Target, a bacterial transcriptional repressor: MMTQTVETRLRNAGYRVTKQRTAVYQYLLSTDAHPTAETIHLSVRHRLPNISLATIYKAVDSLVDVGLVNRIQRGASSARYDAAVKDHAHCRCIGCDGVWDAPHDAMPQGTPKAFEVVHVNVEFVGYCADCRRQKLRLAPLNATIKYSSLP

Starting minibinder: PEYIEITAEEFERLYQEYRKYPDISDDGEENSTYTDPETGVSLTALGDGSIIKTPDGKHYLYRP

A model of the two together, with the target as the first chain:
């Protein structure tokens, strides 16, 4: 149960409350898609036609900083974003770069003692069902011989 | 949406066009440029698009 608005959270952290930041957050609350910044931009520009991609990055960065948004999948792949309404786990497929919610029973069962936990972020990295099936099809004896003679 | 590689000269021309006006972004803040602290990639607002400079010296125009 949150008692603070997005405006209050931004303001308390020293960010200006802008309609761009608000619109980005409202979009992220409205979707289960775990979008990239580019996808956020294309979606938010329906309401704010002049919004730039640079402003999308500024907005998500501030929302991550105040704990309202999670940034998922850093590094070589584009980051994905998710509203942090509640703690939950994510799955990332290294085969296709897909991101899904993990079952809610995948969260840690305990909390550290003598420690106030503010946030928990859990990520499972592996292969989705489709990529796992492709991986199994590529593991016949002939494929195994091919790879074992090279590495 | 597309990223178009542009020359450093085209980037500078577009950047100077923006600098004719105070650093006012589309969100009313003074700084129209975001720089990713982890990668060093910078994006400068250009209308609803952006011009992009990467640390390896490449330049792009992003068009939604």
């Amino acid at each position: 149960m949150m008692t603070q608005t997005v405006e209050t959270r931004l303001r308390n952290a020293g960010y200006r409350v802008t309609k761009q930041r608000t619109a980005v957050y409202q979009y992220l609350l409205s979707t289960d898609a775990h979008p990239t910044a580019e996808t956020i931009h294309l979606s938010v520009r329906h309401r704010l036609p002049n919004i730039s991609l640079a402003t999308i990055y500024k907005a998500v960065d501030s929302l991550v900083d105040v704990g309202l948004v999670n940034r998922i999948q850093r590094g070589a792949s584009s980051a994905r974003y998710d509203a942090a309404v509640k703690d939950h786990a994510h799955c990332r497929c290294i085969g296709c770069d897909g991101v899904w919610d993990a079952p809610h029973d995948a969260m840690p069962q305990g909390t550290p003692k003598a420690f106030e936990v503010v946030h928990v972020n859990v990520e499972f990295v592996g292969y989705c069902a489709d990529c796992r099936r492709q991986k199994l099809r590529l593991a016949p004896l002939n494929a195994t011989i091919k790879y074992s003679s090279l590495p | 949406p597309e990223y178009i590689e542009i020359t450093a000269e085209e980037f500078e021309r577009l950047y100077q066009e923006y600098r004719k006006y105070p650093d006012i972004s589309d969100d009313g803040e003074e700084n129209s440029t975001y720089t990713d602290p982890e990668t060093g990639v910078s994006l400068t607002a250009l209308g609803d698009g952006s011009i992009i400079k990467t640390p390896d010296g490449k330049h792009y125009l992003y068009r939604p």

All structures and effects described here were computed from models of the binding interface, not measured.

## Design 1

Y3F+S25T+S50A was applied to the starting binder, the current lead. Y3 had rested against target E38, while S25 and S50 had hydrogen-bonded to target K58 and the A54 backbone, respectively. The variant showed reduced predicted binding and was dropped. It could not be placed reliably, though removing the hydroxyls at 3 and 50 may have cost polar anchoring.

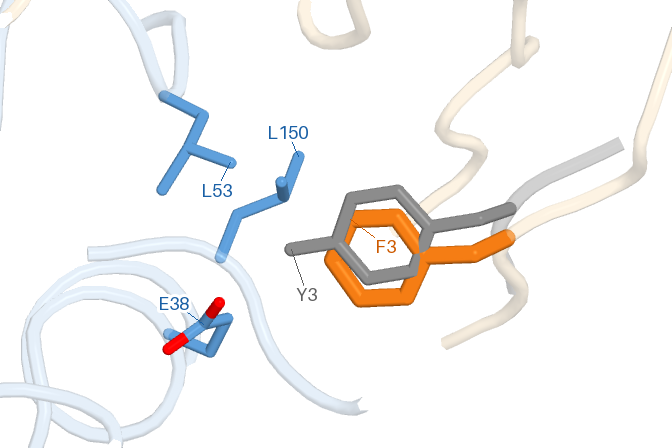
Y3F near target E38, L53 and L150, with old side chains gray, new ones orange and target residues blue. Only one of the repeated predictions is pictured each time, with dashes for its possible hydrogen bonds; the description keeps to bonds found in a majority of the models.

## Design 2

Y3W+E38K changed the tyrosine against target E38 and the binder's own E38, which had no lasting contact. Modelled binding was diminished, and the lead stood. W3 hydrogen-bonded to target E38 and reached L53, but K38 sat near target R71, where charge repulsion may have outweighed that gain.

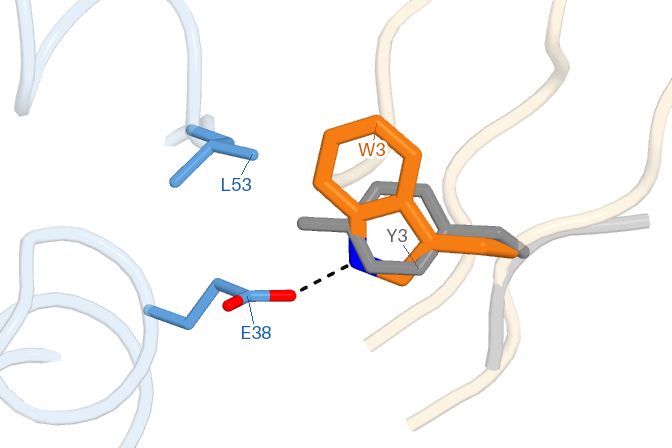
Y3W beside target E38 and L53.

## Design 3

E38A+D48A removed the binder's noncontacting E38 and its D48, which had a salt bridge to target R45, a backbone hydrogen bond to H41 and packing against N50. I read the prediction as a non-event for binding and the edits were not kept. A48 retained only the N50 contact, suggesting that the salt bridge was dispensable.

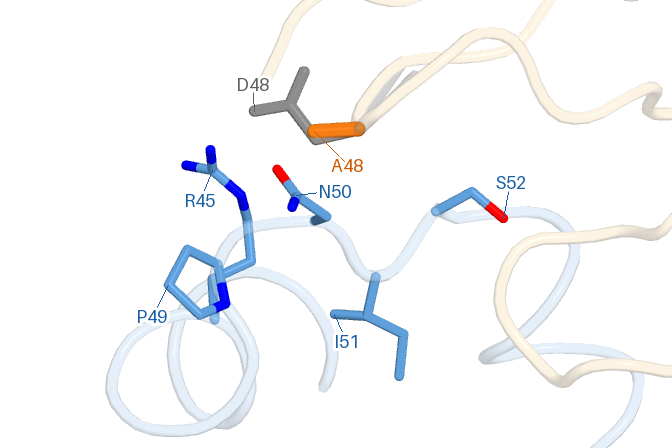
D48A near target R45, N50 and S52.

## Design 4

In S25D+E29D+T44F, S25 had bonded to target K58, E29 had touched R16 and paired with R21 and K58, and T44 had grazed A54. For predicted binding, the set was neutral, leaving the lead in place. D25 bonded to target T55 and binder Y34 reached A54, perhaps offsetting the shorter D29's lost salt bridges and binder D26's release of I51 and S52.

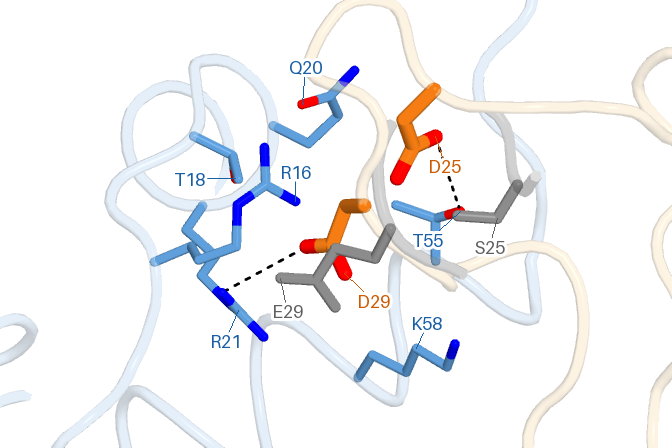
E29D and S25D among target R16, R21, T55 and K58.

## Design 5

A45N+S50Y enlarged two strand residues: A45 had brushed target S52 and A54, and S50 had bonded to the A54 backbone. The variant showed sharply reduced predicted binding and was discarded. No dependable pose emerged, possibly because larger side chains did not fit so close to the target backbone.

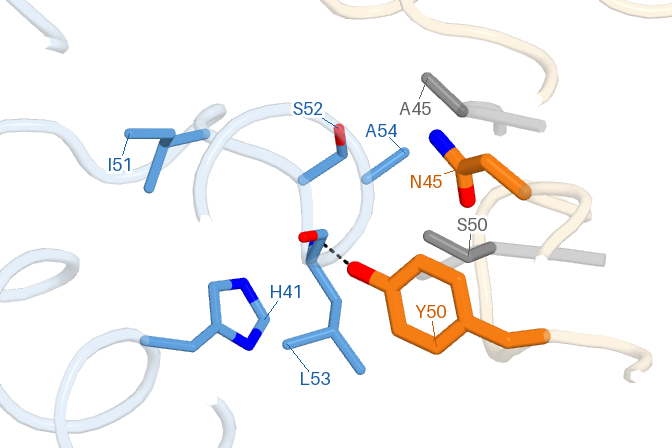
S50Y and A45N near target S52, L53 and A54.

## Design 6

G49E+P64A replaced a glycine skimming target S52 and a proline lying against H41 and R45. Modelled binding was essentially unaffected, and neither edit was kept. A64 held only R45, while binder D27 and E29 picked up target R16, which may have compensated.

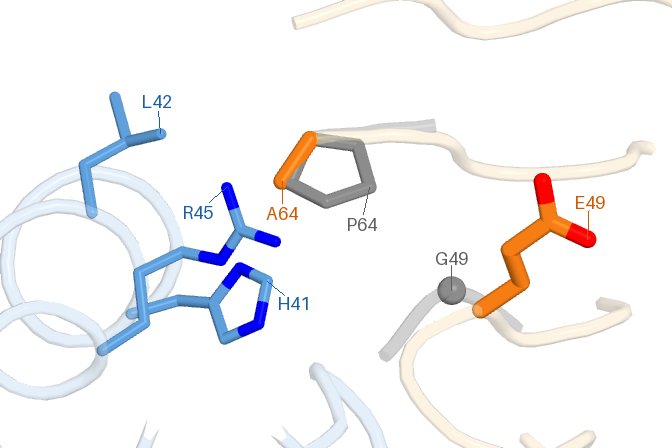
P64A and G49E with target H41, L42 and R45.

## Design 7

In Y34L+D48T+Y62H, Y34 had lain against target Y57, K58 and D61, D48 against H41, R45 and N50, and Y62 against H41 and L53. As I saw it, the prediction was a heavy loss for binding, so the lead stayed. The pose was uncertain. Since D48 had seemed dispensable, shrinking the tyrosines was the likelier cause.

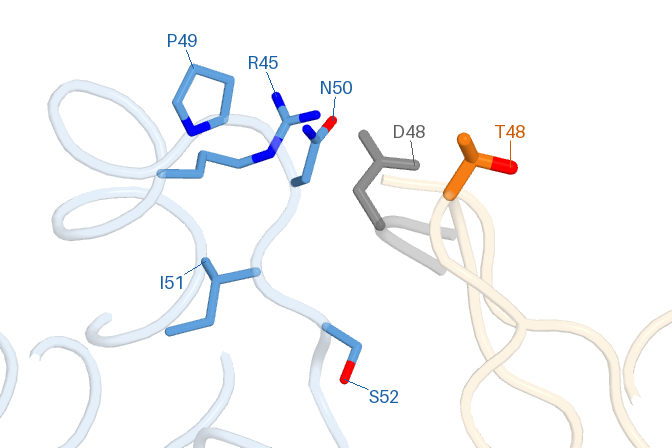
D48T near target R45, N50 and S52, with the binders superimposed.

## Design 8

D27S+E29D+N31R altered a loop in which D27 had touched target Q20, T55 and K58, E29 had engaged R16, R21 and K58, and N31 had a backbone hydrogen bond with K58. For computed binding, the set was detrimental and was dropped. None of the new residues held a contact, and binder D26 lost Q20, I51 and the S52 backbone. A less acidic loop probably suited this basic patch poorly.

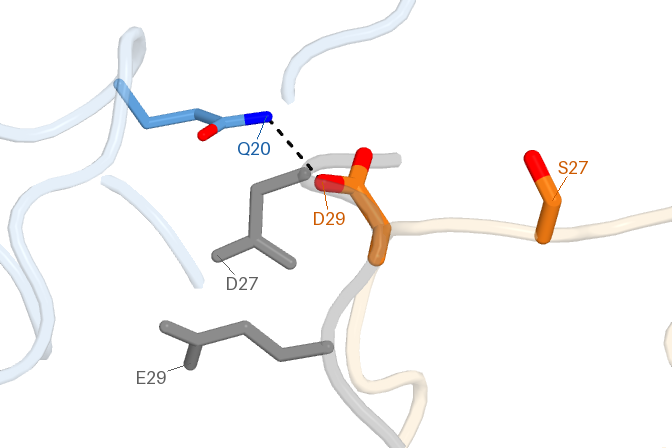
D27S and E29D near target Q20, with the binders superimposed.

## Design 9

D27L+P64W replaced the aspartate paired with target K58 and the proline against H41 and R45. The variant showed much weaker predicted binding and was set aside. Its placement was unreliable; either the lost charge or crowding by tryptophan could have been responsible.

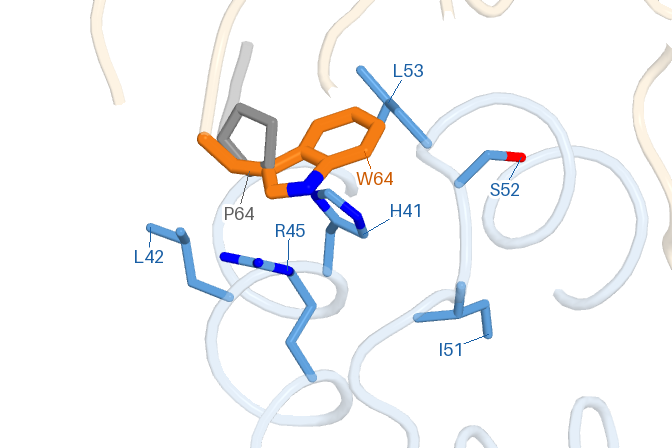
P64W near target H41, L42, R45 and L53.

## Design 10

In G28D+E38D+G49F, G28 had a backbone hydrogen bond with target R16, binder E38 had no stable partner, and G49 had grazed S52. Modelled binding was diminished, and the lead held. No trustworthy pose resulted. Position 49 had tolerated glutamate, so phenylalanine's bulk or the loss of flexibility at 28 seemed plausible causes.

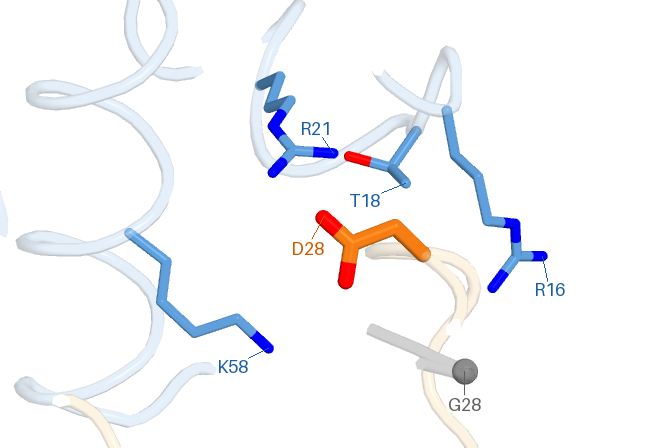
G28D near target R16, R21 and K58, with the binders superimposed.

## Design 11

In I24N+S25T+Y62F, I24 had no regular partner, S25 had bonded to target K58, and Y62 had bonded to H41 while packing against H41 and L53. I took the prediction as a gain for binding, and this became the current lead. N24 and T25 made no lasting contact, F62 kept the packing, and binder E29 gained a salt bridge to target R16. The ring at 62 apparently mattered more than its hydroxyl, though no edit was tested alone.

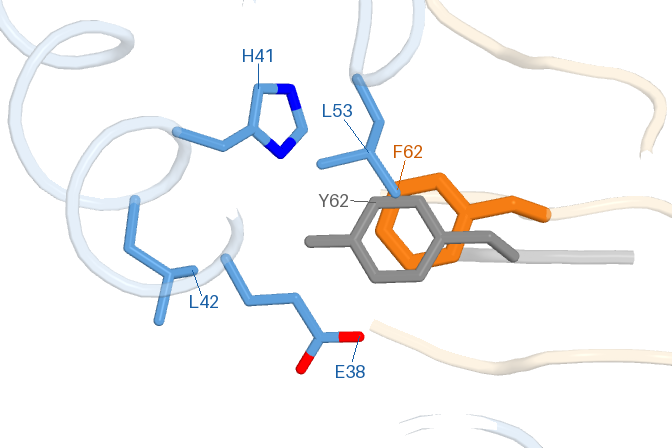
Y62F beside target H41 and L53.

## Design 12

E38Q+Y60R changed two binder residues without persistent target contacts. For predicted binding, the pair was neutral and was not retained. Q38 only brushed target R71 and Q73, and R60 found no partner, consistent with both being peripheral.

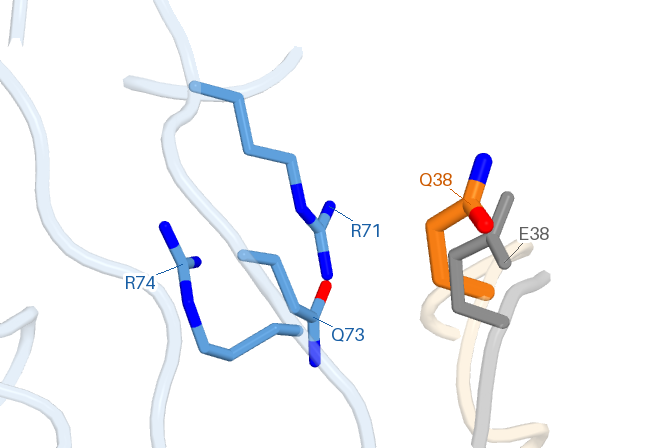
E38Q near target R71, Q73 and R74.

## Design 13

E17Q+G49N changed a helix residue with no regular contact and the glycine grazing target S52. The variant showed improved predicted binding and became the current lead. Q17 still had no partner and N49 still only grazed S52, so the contacts did not explain the gain.

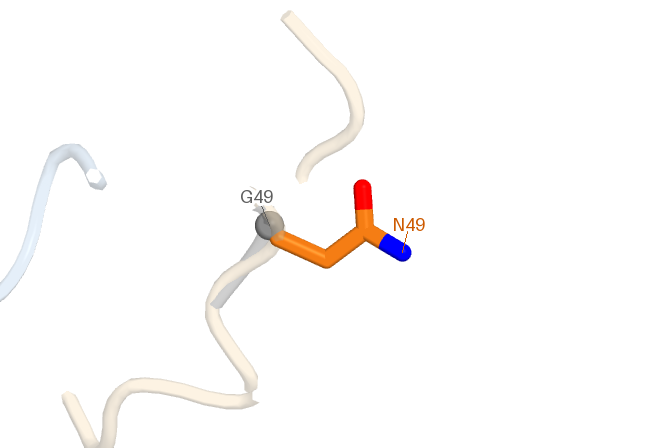
G49N, with no target residue close enough to draw.

## Design 14

D36G+F62W replaced an aspartate salt-bridged to target R71 and the ring against H41 and L53. Modelled binding was diminished, and the lead was unchanged. W62 added target E38, L42 and a hydrogen bond to H41, and binder D48 paired with R45, but G36 lost R71. That loss, or glycine loosening the strand, may have outweighed the new contacts.

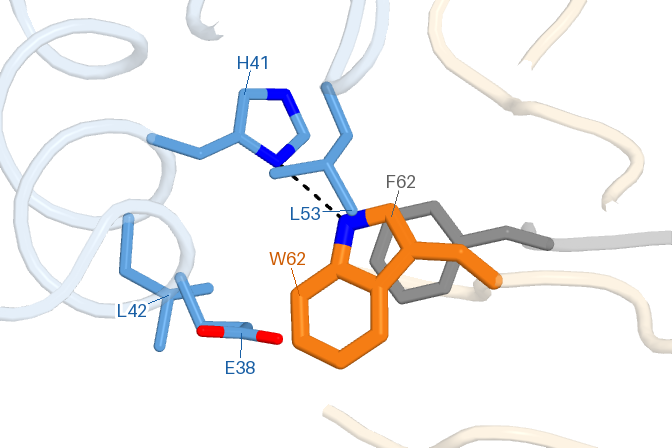
F62W among target E38, H41, L42 and L53.

## Design 15

In G28A+S50A, G28 had a backbone hydrogen bond with target R16, and S50 had bonded to the backbone of L53 and A54. To my eye, the prediction was a major loss for binding, and the pair was dropped. The model could not settle on a pose. Every replacement at either position had now accompanied a decline, suggesting roles for glycine's flexibility and serine's small hydroxyl-bearing side chain, though neither was isolated.

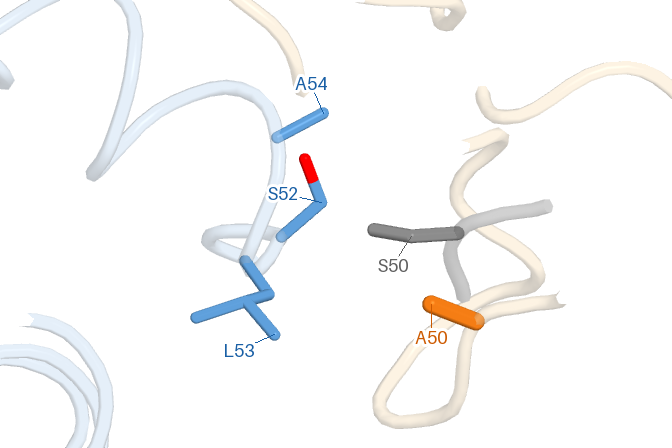
S50A beside target S52, L53 and A54.

## Design 16

Y3R+E29N replaced the tyrosine bonded to target E38 and the glutamate engaging R16, R21 and K58. For computed binding, the pair was strongly detrimental and was discarded. R3 paired with target E38 and binder D48 with R45, but N29 merely brushed R16 and binder F62 left H41. Losing the charge at 29 may have hurt, since aspartate had been tolerated in design 4 even without salt bridges.

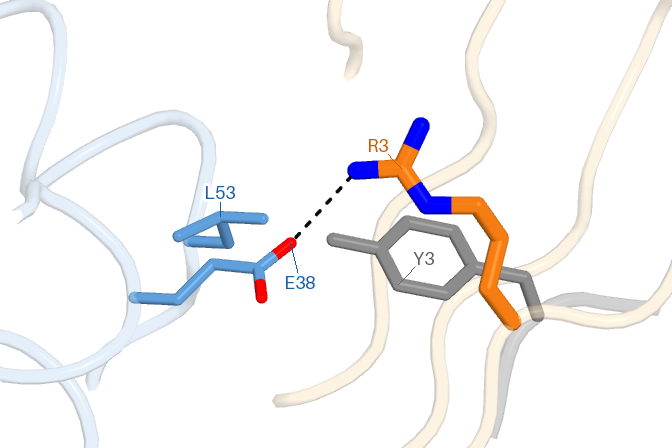
Y3R near target E38 and L53.

## Design 17

In D26V+Y34R, D26 had hydrogen-bonded with target Q20, S52 and T55, and Y34 had lain against Y57, K58 and D61. The variant showed greatly reduced predicted binding, so the lead remained. Its pose was undetermined. Valine could not supply aspartate's side-chain hydrogen bonds, and arginine may have been repelled by target K58.

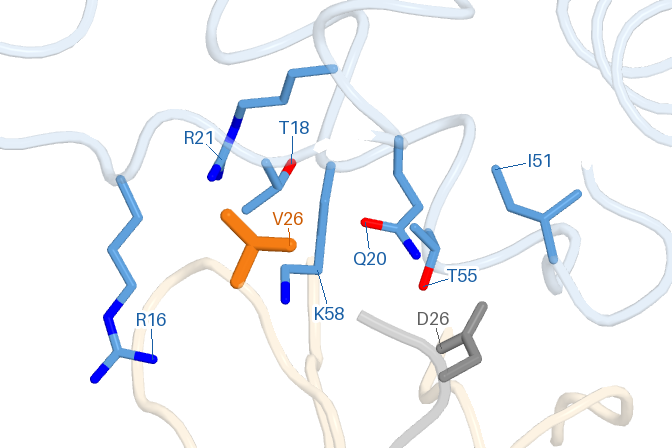
D26V near target Q20, T55 and K58, with the binders superimposed.

## Design 18

P22F+H59K changed a helix proline and a strand histidine, neither in steady contact with the target. Modelled binding was enhanced, and this became the current lead. The new residues made no lasting contact either, but the binder shifted. Its helix brought A8 against target E38 and F11 against L53 and A54, while Y3 left E38 and D26 lost its backbone bond with Q20. Replacing proline may have let the helix reposition, an indirect effect that could not be separated from H59K.

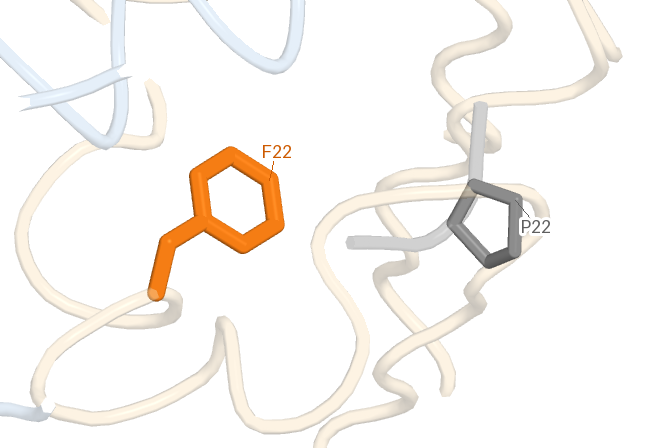
P22F with the binders superimposed and no target residue close enough to draw.

## What the predictions favored

The best design overall carried E17Q+P22F+I24N+S25T+G49N+H59K+Y62F and had a confidently modelled interface, with predicted binding far better than at the start.

Final binder: PEYIEITAEEFERLYQQYRKYFDNTDDGEENSTYTDPETGVSLTALGDNSIIKTPDGKKYLFRP

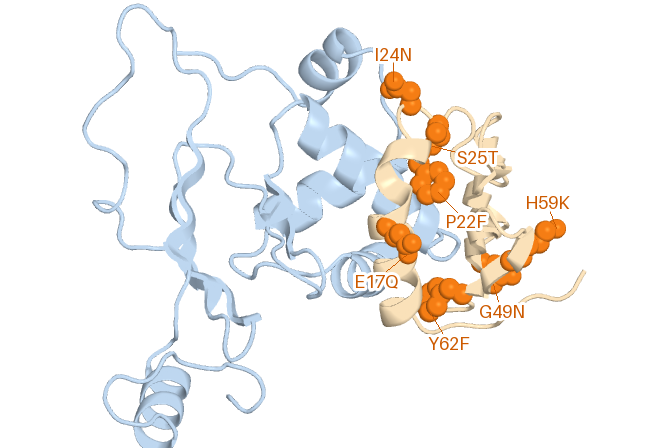
The final complex, with the target pale blue, the binder pale orange and side chains differing from the start as orange spheres.

The predictions favored nonpolar cover for target L53, A54 and Y57, supplied by binder F11, with F62 on L53 and L43 on A54 and K58. Small residues fitted nearby: S50 offered a hydroxyl to the L53 and A54 backbone, A8 met target E38, and P64 lay against H41 and R45.

Along the binder's helix, polar groups bonded E12 to target Y57 and the A79 backbone, Y15 to D61, and Q16 to Y81. These positions were never edited, so their support came from the final pose alone. Binder R19 packed against target D61 but sat near the like-charged R71.

The target's basic R16 and R21 suited an acidic, flexible loop at binder positions 26 to 29, with D26 and E29 pairing with R21. Binder D48 paired with target R45, although that bridge had looked expendable.

Judging from combined edits made before the pose shifted, the predictions argued against stripping charge from the acidic loop, replacing G28, S50 or Y34, or adding positive charge near target R71. Extra contacts from tryptophan did not ensure a gain, and every improvement came with edits that added no direct contact of their own.